Scientist: The target is a TfoX family protein from the PVC group, with this sequence: MAYDEALERRLRSIFSDRKDVEVKKMFVGLCFMISKHMYCGFVGDTLMVRVGPEQYAKCLAEKYAREIDFTGKALKGMVYVTVEGVAKDADLQKWVDRCTKFISSLDPRGSD

The starting minibinder is: QTLLERMLEFYKDSPEKQRLVRILYNYFRRKGYSPEEAIAKTNVGMMLYVSGDYTKEDYEKLQ

This is the structural model for those sequences.
């Protein structure tokens, strides 16, 4: 079972200057954690992104976004993004920016 | 060594996580997924568990 090493390198590059991000290696794939919560991660070539409740409906309506339903539990505020949806670096950056926007909304002291 | 055995060894220091792995793996195998697919889905469950998005209450429903 392989995961996308190129996606790993792209995400590590985007988060490289953030000291508040912990990268947690799973049995397959990675989680990019902030304050013990996953905001971005992937398994294989499929990105998981936490966008939060305010952005959820808009993000989910996009062509390459998919609902995450795990064992009958819908993970509201989080979406899968297909490999096509992050093929360009600008598209990957867009999804990370949405994640970052949500993170910033949770920290009353401010964040990057 | 099977994928399940490797995953359990990955979590050897956490009996709680090993239990969750077994619960999720068996659930997906009962749903008809291959061993490889069941491990991939179990891994998503472990990611969600670590992040607090999937809890003991959630996985106890699967037994």
């Amino acid at each position: 079972m392989a995961y996308d090493e190129a996606l790993e390198r792209r995400l590590r590059s985007i988060f490289s200057d953030r000291k508040d991000v912990e990268v947690k290696k799973m049995f397959v794939g990675l989680c990019f954690m902030i304050s013990k919560h996953m905001y971005c991660g992937f398994v294989g070539d499929t990105l998981m992104v936490r966008v939060g409740p305010e952005q959820y409906a808009k993000c989910l309506a996009e062509k390459y976004a998919r609902e995450i339903d795990f064992t009958g539990k819908a993970l509201k505020g989080m979406v899968y993004v297909t490999v096509e949806g992050v093929a360009k670096d600008a598209d990957l950056q867009k999804w990370v920016d949405r994640c970052t926007k949500f993170i910033s909304s949770l920290d009353p002291r401010g964040s990057d | 060594q099977t994928l399940l055995e490797r995953m359990l060894e990955f979590y050897k220091d956490s009996p709680e996580k090993q239990r969750l792995v077994r619960i999720l793996y068996n659930y997906f195998r009962r749903k008809g997924y291959s061993p490889e697919e069941a491990i991939a889905k179990t891994n998503v469950g472990m990611m969600l568990y670590v992040s607090g998005d999937y809890t003991k209450e959630d996985y106890e429903k699967l037994q």

Colleague: The structures and binding effects here are all computed, not measured.

Scientist: The first step changes the binder's Tyr27 to His, Phe28 to Asp, Ser51 to Arg and Leu62 to Phe. What happens?

Colleague: Computed binding goes down sharply, so the starting sequence remains the working design. Positions 27 and 28 lose their hold on the target's Phe70 and Thr71, while Arg51 brings a positive charge close to the target's Arg50. Either could hurt. Phe62 keeps the contact with the target's Thr71.

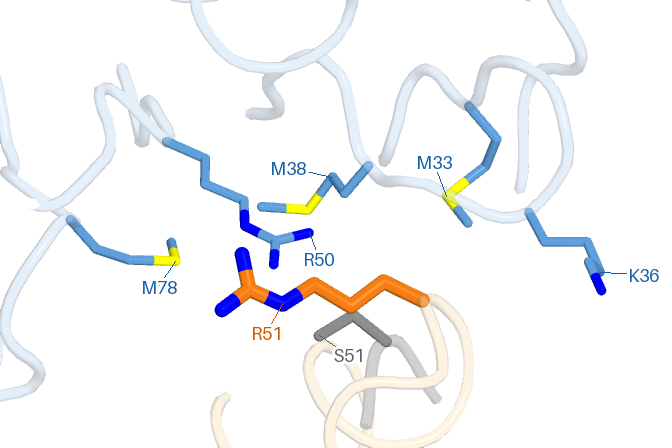
Ser51 to Arg near the target's Met38 and Arg50, with the old side chain gray, the new one orange and target residues blue. Throughout, dashed lines are the polar contacts of just the one model drawn; the text goes by what most predictions agree on, which may be fewer bonds.

Scientist: What about Glu36 to Asp?

Colleague: It ranks about the same and is not kept. Glu36 only grazes the target's Met1, and the shorter Asp makes no lasting contact, so little seems to be at stake.

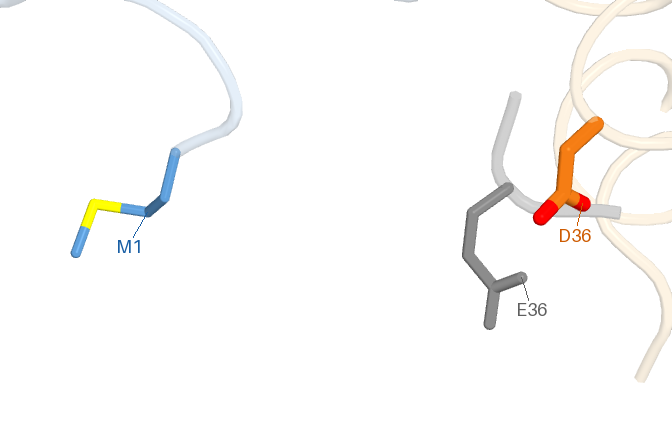
Glu36 to Asp, with the target's Met1.

Scientist: And Met7 to Phe, Tyr27 to His, Gly45 to Ala and Ser51 to Asp?

Colleague: That is a poorer predicted binder, so it is dropped. Asp51 forms a salt bridge with the target's Arg50, Ala45 reaches its Phe70, and Phe7 stays against its Phe27. But His27 again loses the target's Thr71. Attractive new contacts do not guarantee a better whole.

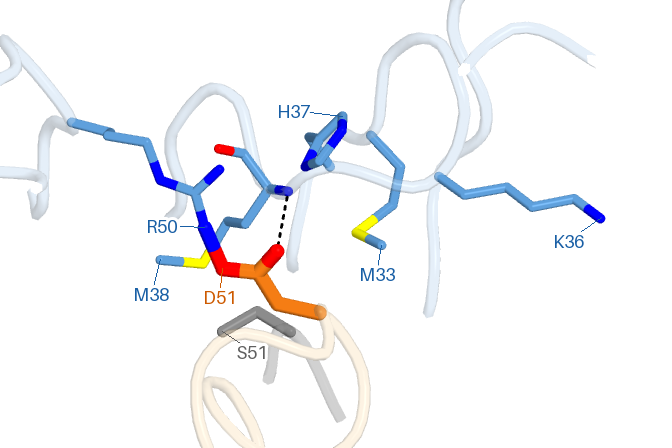
Ser51 to Asp, with the target's His37, Met38 and Arg50.

Scientist: Next come Arg6 to Lys, Asn43 to Thr, Ser51 to Gly and Tyr54 to Ile.

Colleague: Computed binding goes up, and this becomes the working design. Thr43 trades hydrogen bonds to the target's backbone for packing against its Met26 and Val28. Gly51 makes a backbone hydrogen bond to the target's His37, Ile54 keeps its Phe70 but lets go of its Thr71, and Lys6 stays on its Phe27. A closer nonpolar fit may help, though no single substitution can take the credit.

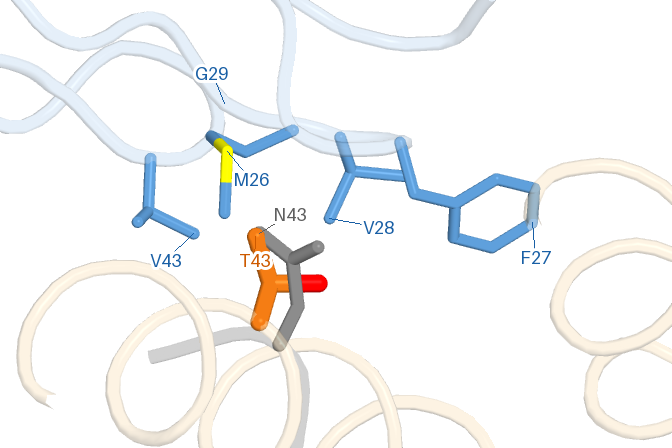
Asn43 to Thr beside the target's Met26, Phe27 and Val28.

Scientist: How do Tyr11 to Met, Met47 to Val, Gly51 to Met and Asp53 to Glu fare?

Colleague: They score far below the working design and are discarded. The binder's Met47, on helix 3, reaches among the target's Met26, Cys31, Met38, Gly41, Val43 and Met48. The shorter Val loses Met38, Gly41 and Val43, plausibly leaving that site underfilled. Met51 adds bulk by the target's Arg50, Glu53 keeps the salt bridge to that arginine, and position 11 stays peripheral.

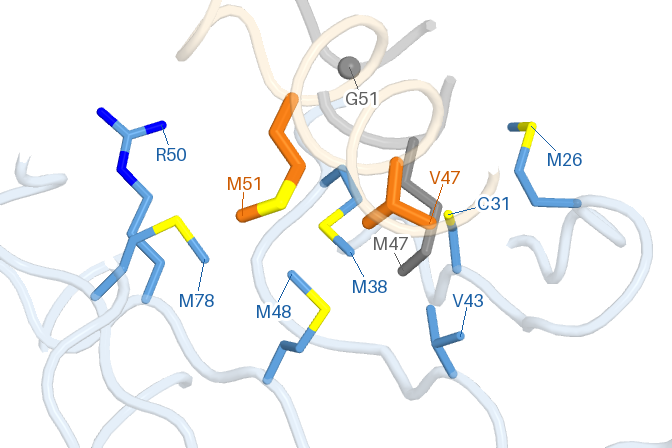
Met47 to Val and Gly51 to Met, with the target's Met26, Cys31, Met38, Met48 and Arg50.

Scientist: What does Leu62 to Lys do?

Colleague: Computed binding holds level, and Leu stays. Lys62 still lies against the target's Thr71 and adds a hydrogen bond to its backbone. Near the binder's end, such a bond may be too exposed to water to add much.

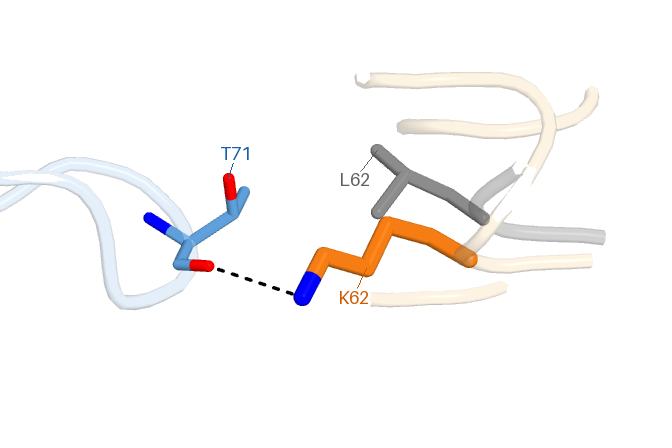
Leu62 to Lys beside the target's Thr71.

Scientist: Suppose we change Leu48 to Asp and Gly51 to Leu.

Colleague: The design is much less likely to bind, by the model, and neither is kept. Leu48 sits against the target's Phe70, Leu75 and Met78, whereas Asp retains only Leu75. A charge in such oily surroundings is probably costly. Leu51 meets the target's Met33 and Met38, and its bulk may also contribute.

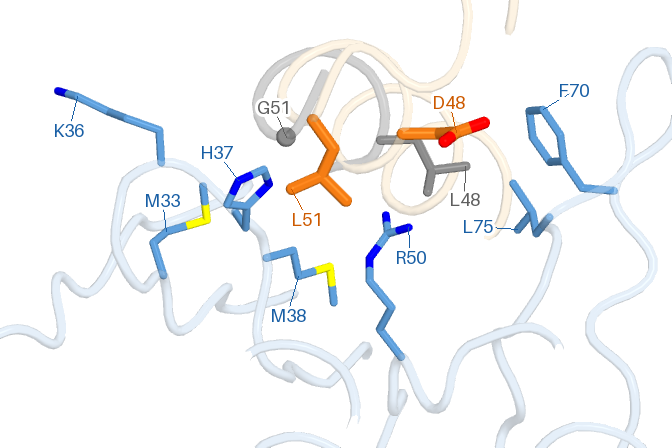
Gly51 to Leu and Leu48 to Asp, with the target's Met33, Met38, Phe70 and Leu75.

Scientist: And Tyr11 to Ile, Lys41 to Val, Thr43 to Met and Gly45 to Lys?

Colleague: That set ranks far lower and is dropped. The model cannot place the binder reliably, so there are no new contacts to interpret. Beforehand, Thr43 rests on the target's Met26 and Val28, and the others only brush the target. Larger side chains at 43 and 45 might crowd the interface, but that is a guess.

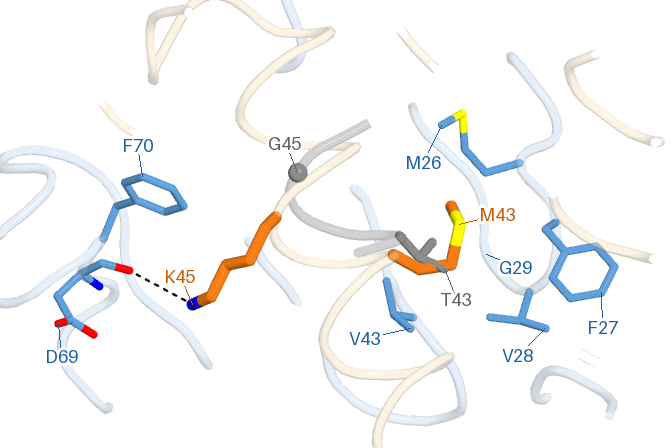
Thr43 to Met and Gly45 to Lys, with the target's Met26, Val28 and Phe70.

Scientist: What about Lys41 to Trp?

Colleague: It is an equally good predicted binder, and Lys stays. Where Lys hardly reaches the target's Phe70, Trp lies against its Ile68, Phe70 and Tyr80. The binder's Met47 meanwhile loses the target's Met48, which might offset the gain.

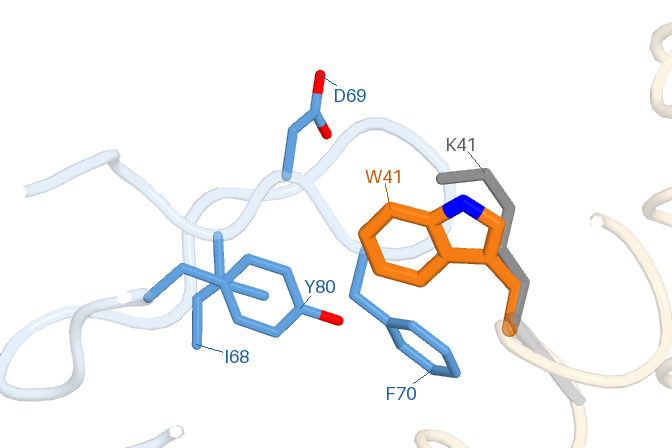
Lys41 to Trp, with the target's Ile68, Phe70 and Tyr80.

Scientist: And Val44 to Ala?

Colleague: It scores above the working design and replaces it. Val44 contacts the target's Val43, Met48 and Phe70, while Ala keeps just Met48. However, the binder's Met47 now reaches the target's Phe42, Leu48 reaches its Met48, and Asp58 pairs with its Lys73. The smaller side chain may let helix 3 settle better, and alanine also favors helices.

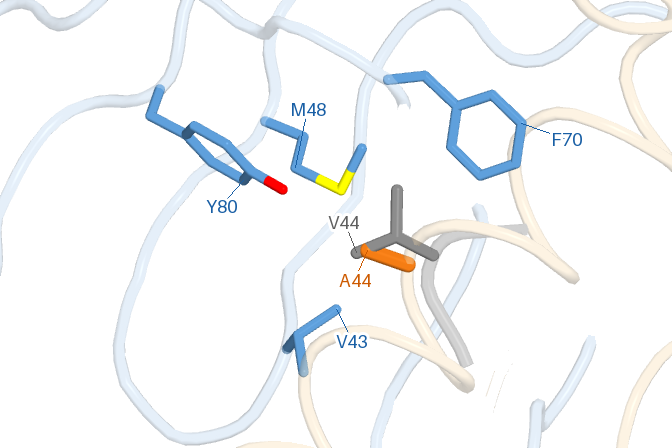
Val44 to Ala, with the target's Val43, Met48 and Phe70.

Scientist: How does Gly51 to Ser compare?

Colleague: Computed binding is essentially unchanged, so Gly remains. Gly51 now only skims the target, whereas Ser hydrogen-bonds with its His37, its Arg50 and the backbone of its Met38. Those bonds may merely repay the cost of displacing water.

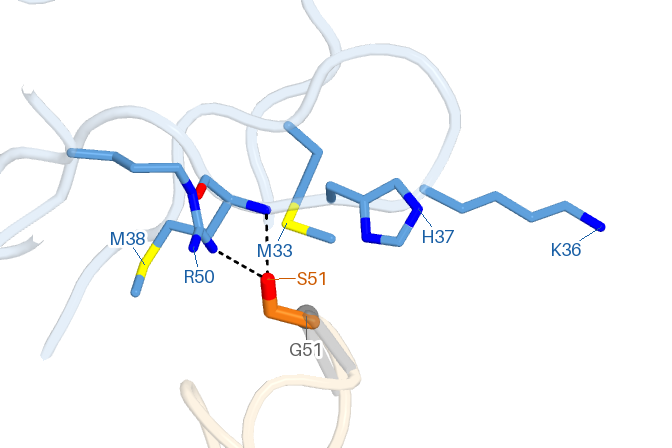
Gly51 to Ser near the target's His37, Met38 and Arg50.

Scientist: The next step has Leu24 to Ser, Tyr27 to Asn, Gly45 to Ser and Asp58 to Gly.

Colleague: It is a far poorer predicted binder and is set aside. Ser24 loses the target's Phe70, Asn27 scarcely reaches its Thr71, and Gly58 gives up the salt bridge to its Lys73. Ser45 remains marginal. These losses all fall on one target loop, suggesting that gripping it matters.

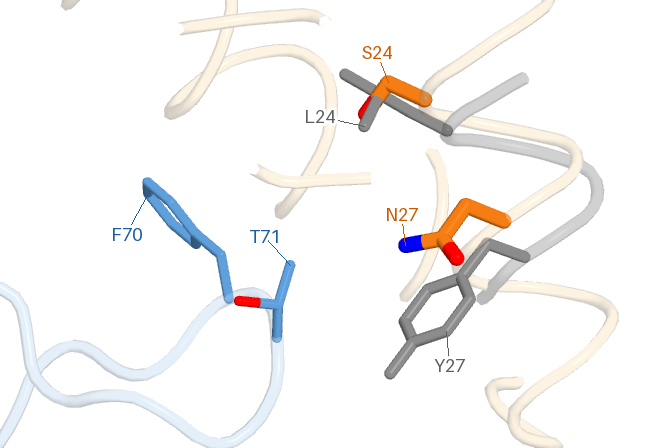
Tyr27 to Asn and Leu24 to Ser, with the target's Phe70 and Thr71.

Scientist: What happens with Thr43 to Ile?

Colleague: It ranks lower, so Thr stays. Ile keeps the target's Met26, Val28 and Val43 and adds its Phe27. But the binder's Met47 shifts from the target's Gly41 and Phe42 toward its Gly29 and Leu30, and the binder's Phe28 loses the target's Thr71. The larger, wholly nonpolar side chain may nudge the binder out of position.

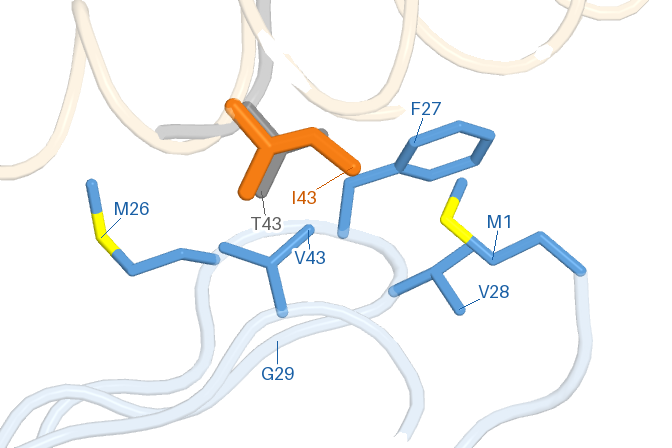
Thr43 to Ile, with the target's Met26, Phe27, Val28 and Val43.

Scientist: And Tyr27 to His with Thr43 to Val?

Colleague: Computed binding goes down, and neither carries forward. His27 loses the target's Thr71. Val43 contacts the target's Phe27 and Val43 but leaves its Met26 and Val28. Since Val is about the size of Thr, the hydroxyl may matter, although His27 could equally explain the drop.

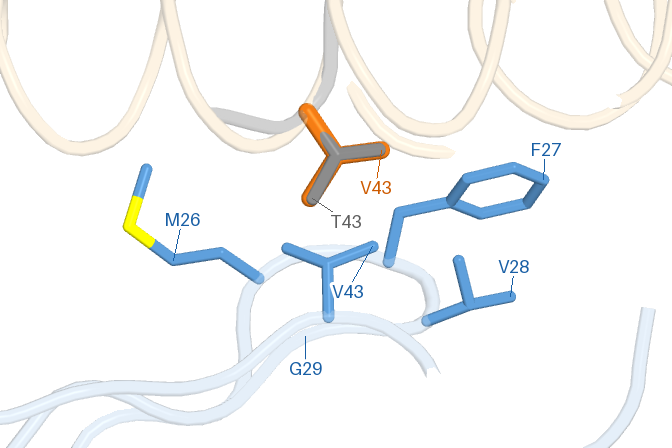
Thr43 to Val, with the target's Met26, Phe27, Val28 and Val43.

Scientist: What about Phe28 to Leu with Met46 to Trp?

Colleague: The pair scores below the working design and is not adopted. Position 28 moves from the target's Thr71 to its Phe70, and the binder's Tyr27 loses Thr71 too. Trp46 rests on the target's Met26, which Met46 only grazed. Weaker coverage of Thr71 is one possible cause, and the bulk of Trp is another.

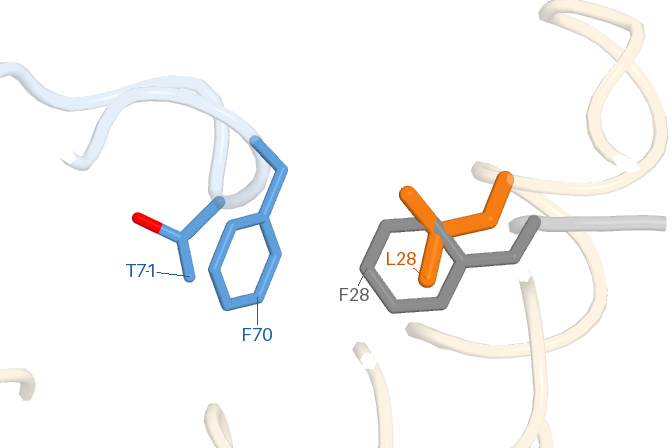
Phe28 to Leu, with the target's Phe70 and Thr71.

Scientist: And Lys6 to Asn?

Colleague: It ranks level, so Lys stays. Both residues lie against the target's Phe27, suggesting that this helix 1 contact does not need a positive charge.

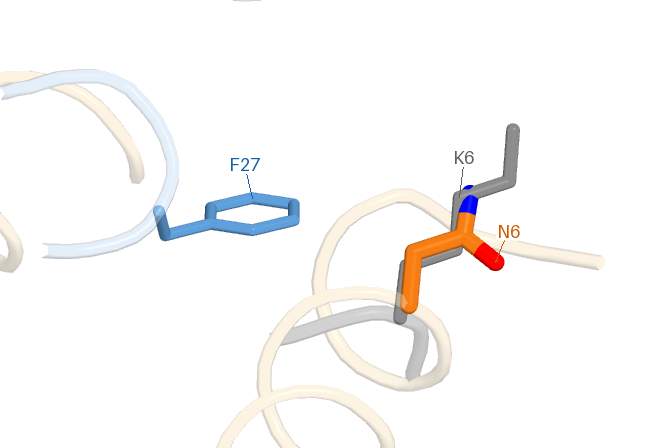
Lys6 to Asn beside the target's Phe27.

Scientist: How about Ala40 to Leu with Gly51 to Ser?

Colleague: This is a better predicted binder and becomes the working design. Leu40 settles against the target's Val43, which Ala could hardly reach. Ser51 again hydrogen-bonds with the target's His37, Met38 and Arg50. Because Ser51 alone made no difference on the same design, the nonpolar contact from Leu40 probably supplies the gain, though the two may cooperate.

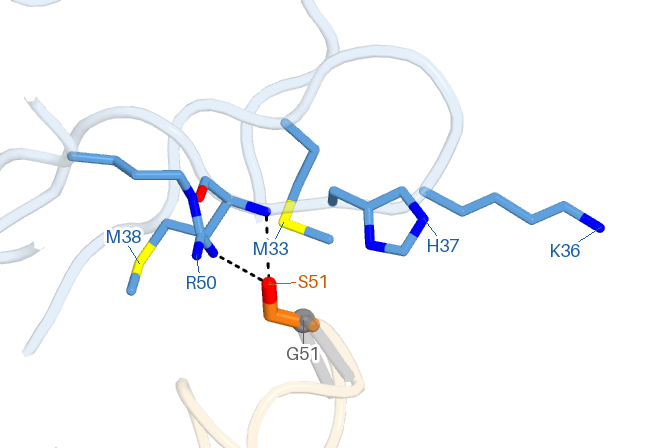
Gly51 to Ser, with the target's His37, Met38 and Arg50.

Scientist: What does Met46 to Phe do?

Colleague: The design is about as likely to bind, by the model, and Met stays. Phe makes firmer contact with the target's Met26, but the binder's Ala44 loses the target's Met48 and Phe28 loses its Thr71. The gains and losses may cancel.

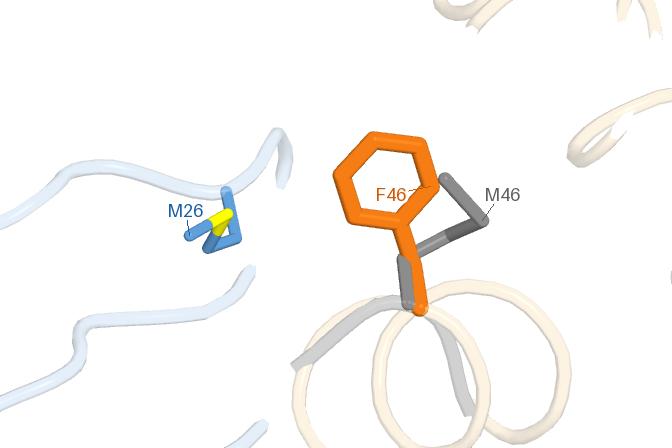
Met46 to Phe beside the target's Met26.

Scientist: And Leu62 to Ile?

Colleague: Computed binding stays about where it was, so Leu is retained. Both lie against the target's Thr71. Together with the Lys result, that suggests a tolerant position.

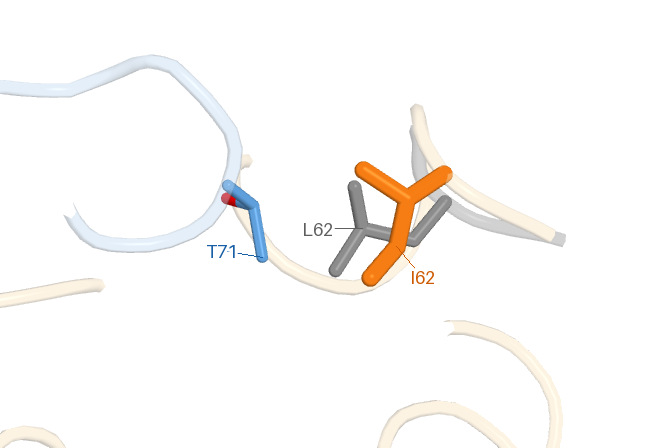
Leu62 to Ile beside the target's Thr71.

Scientist: Which design is best overall?

Colleague: The one carrying Arg6 to Lys, Ala40 to Leu, Asn43 to Thr, Val44 to Ala and Tyr54 to Ile, with position 51 back at its original Ser. It is a far better predicted binder than the start, with a confidently modelled interface. Its sequence is: QTLLEKMLEFYKDSPEKQRLVRILYNYFRRKGYSPEEAILKTTAGMMLYVSGDITKEDYEKLQ

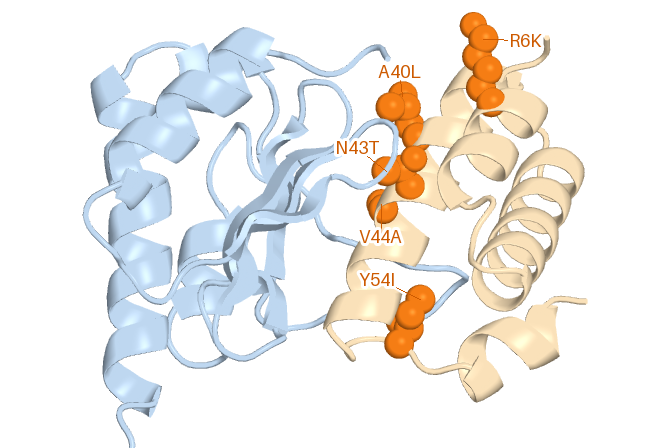
The whole final complex, with the target pale blue, the binder pale orange and side chains that differ from the start as orange spheres.

Scientist: So what does this target want from a binder?

Colleague: The predictions favor a well-fitted, mostly nonpolar face on helix 3. The binder's long Met47 reaches the target's strands around Cys31, Gly41 and Met48, while Leu48 covers its Phe70, Leu75 and Met78. Nearby, the model prefers Leu at 40, a small Ala at 44 and Thr over Ile at 43.

Two target loops flank that center. The binder's Met7, Phe10 and Ile39 meet the target's Phe27. Its Leu24, Ile54 and aromatic Tyr27 and Phe28 cover the target's Phe70 and Thr71. The acidic Asp53 and Asp58 pair with the target's Arg50 and Lys73, and Gly or Ser suits position 51. Binder positions 6, 36, 41, 46 and 62 each tolerate at least one alternative.

The predictions argue against shortening Met47, charging position 48, putting bulk or positive charge at 51, and stripping the side chains that cover the target's Phe70 and Thr71, although those warnings come from combined substitutions. Extra contacts alone often leave computed binding unchanged, so they need to be judged by how the rest of the interface responds.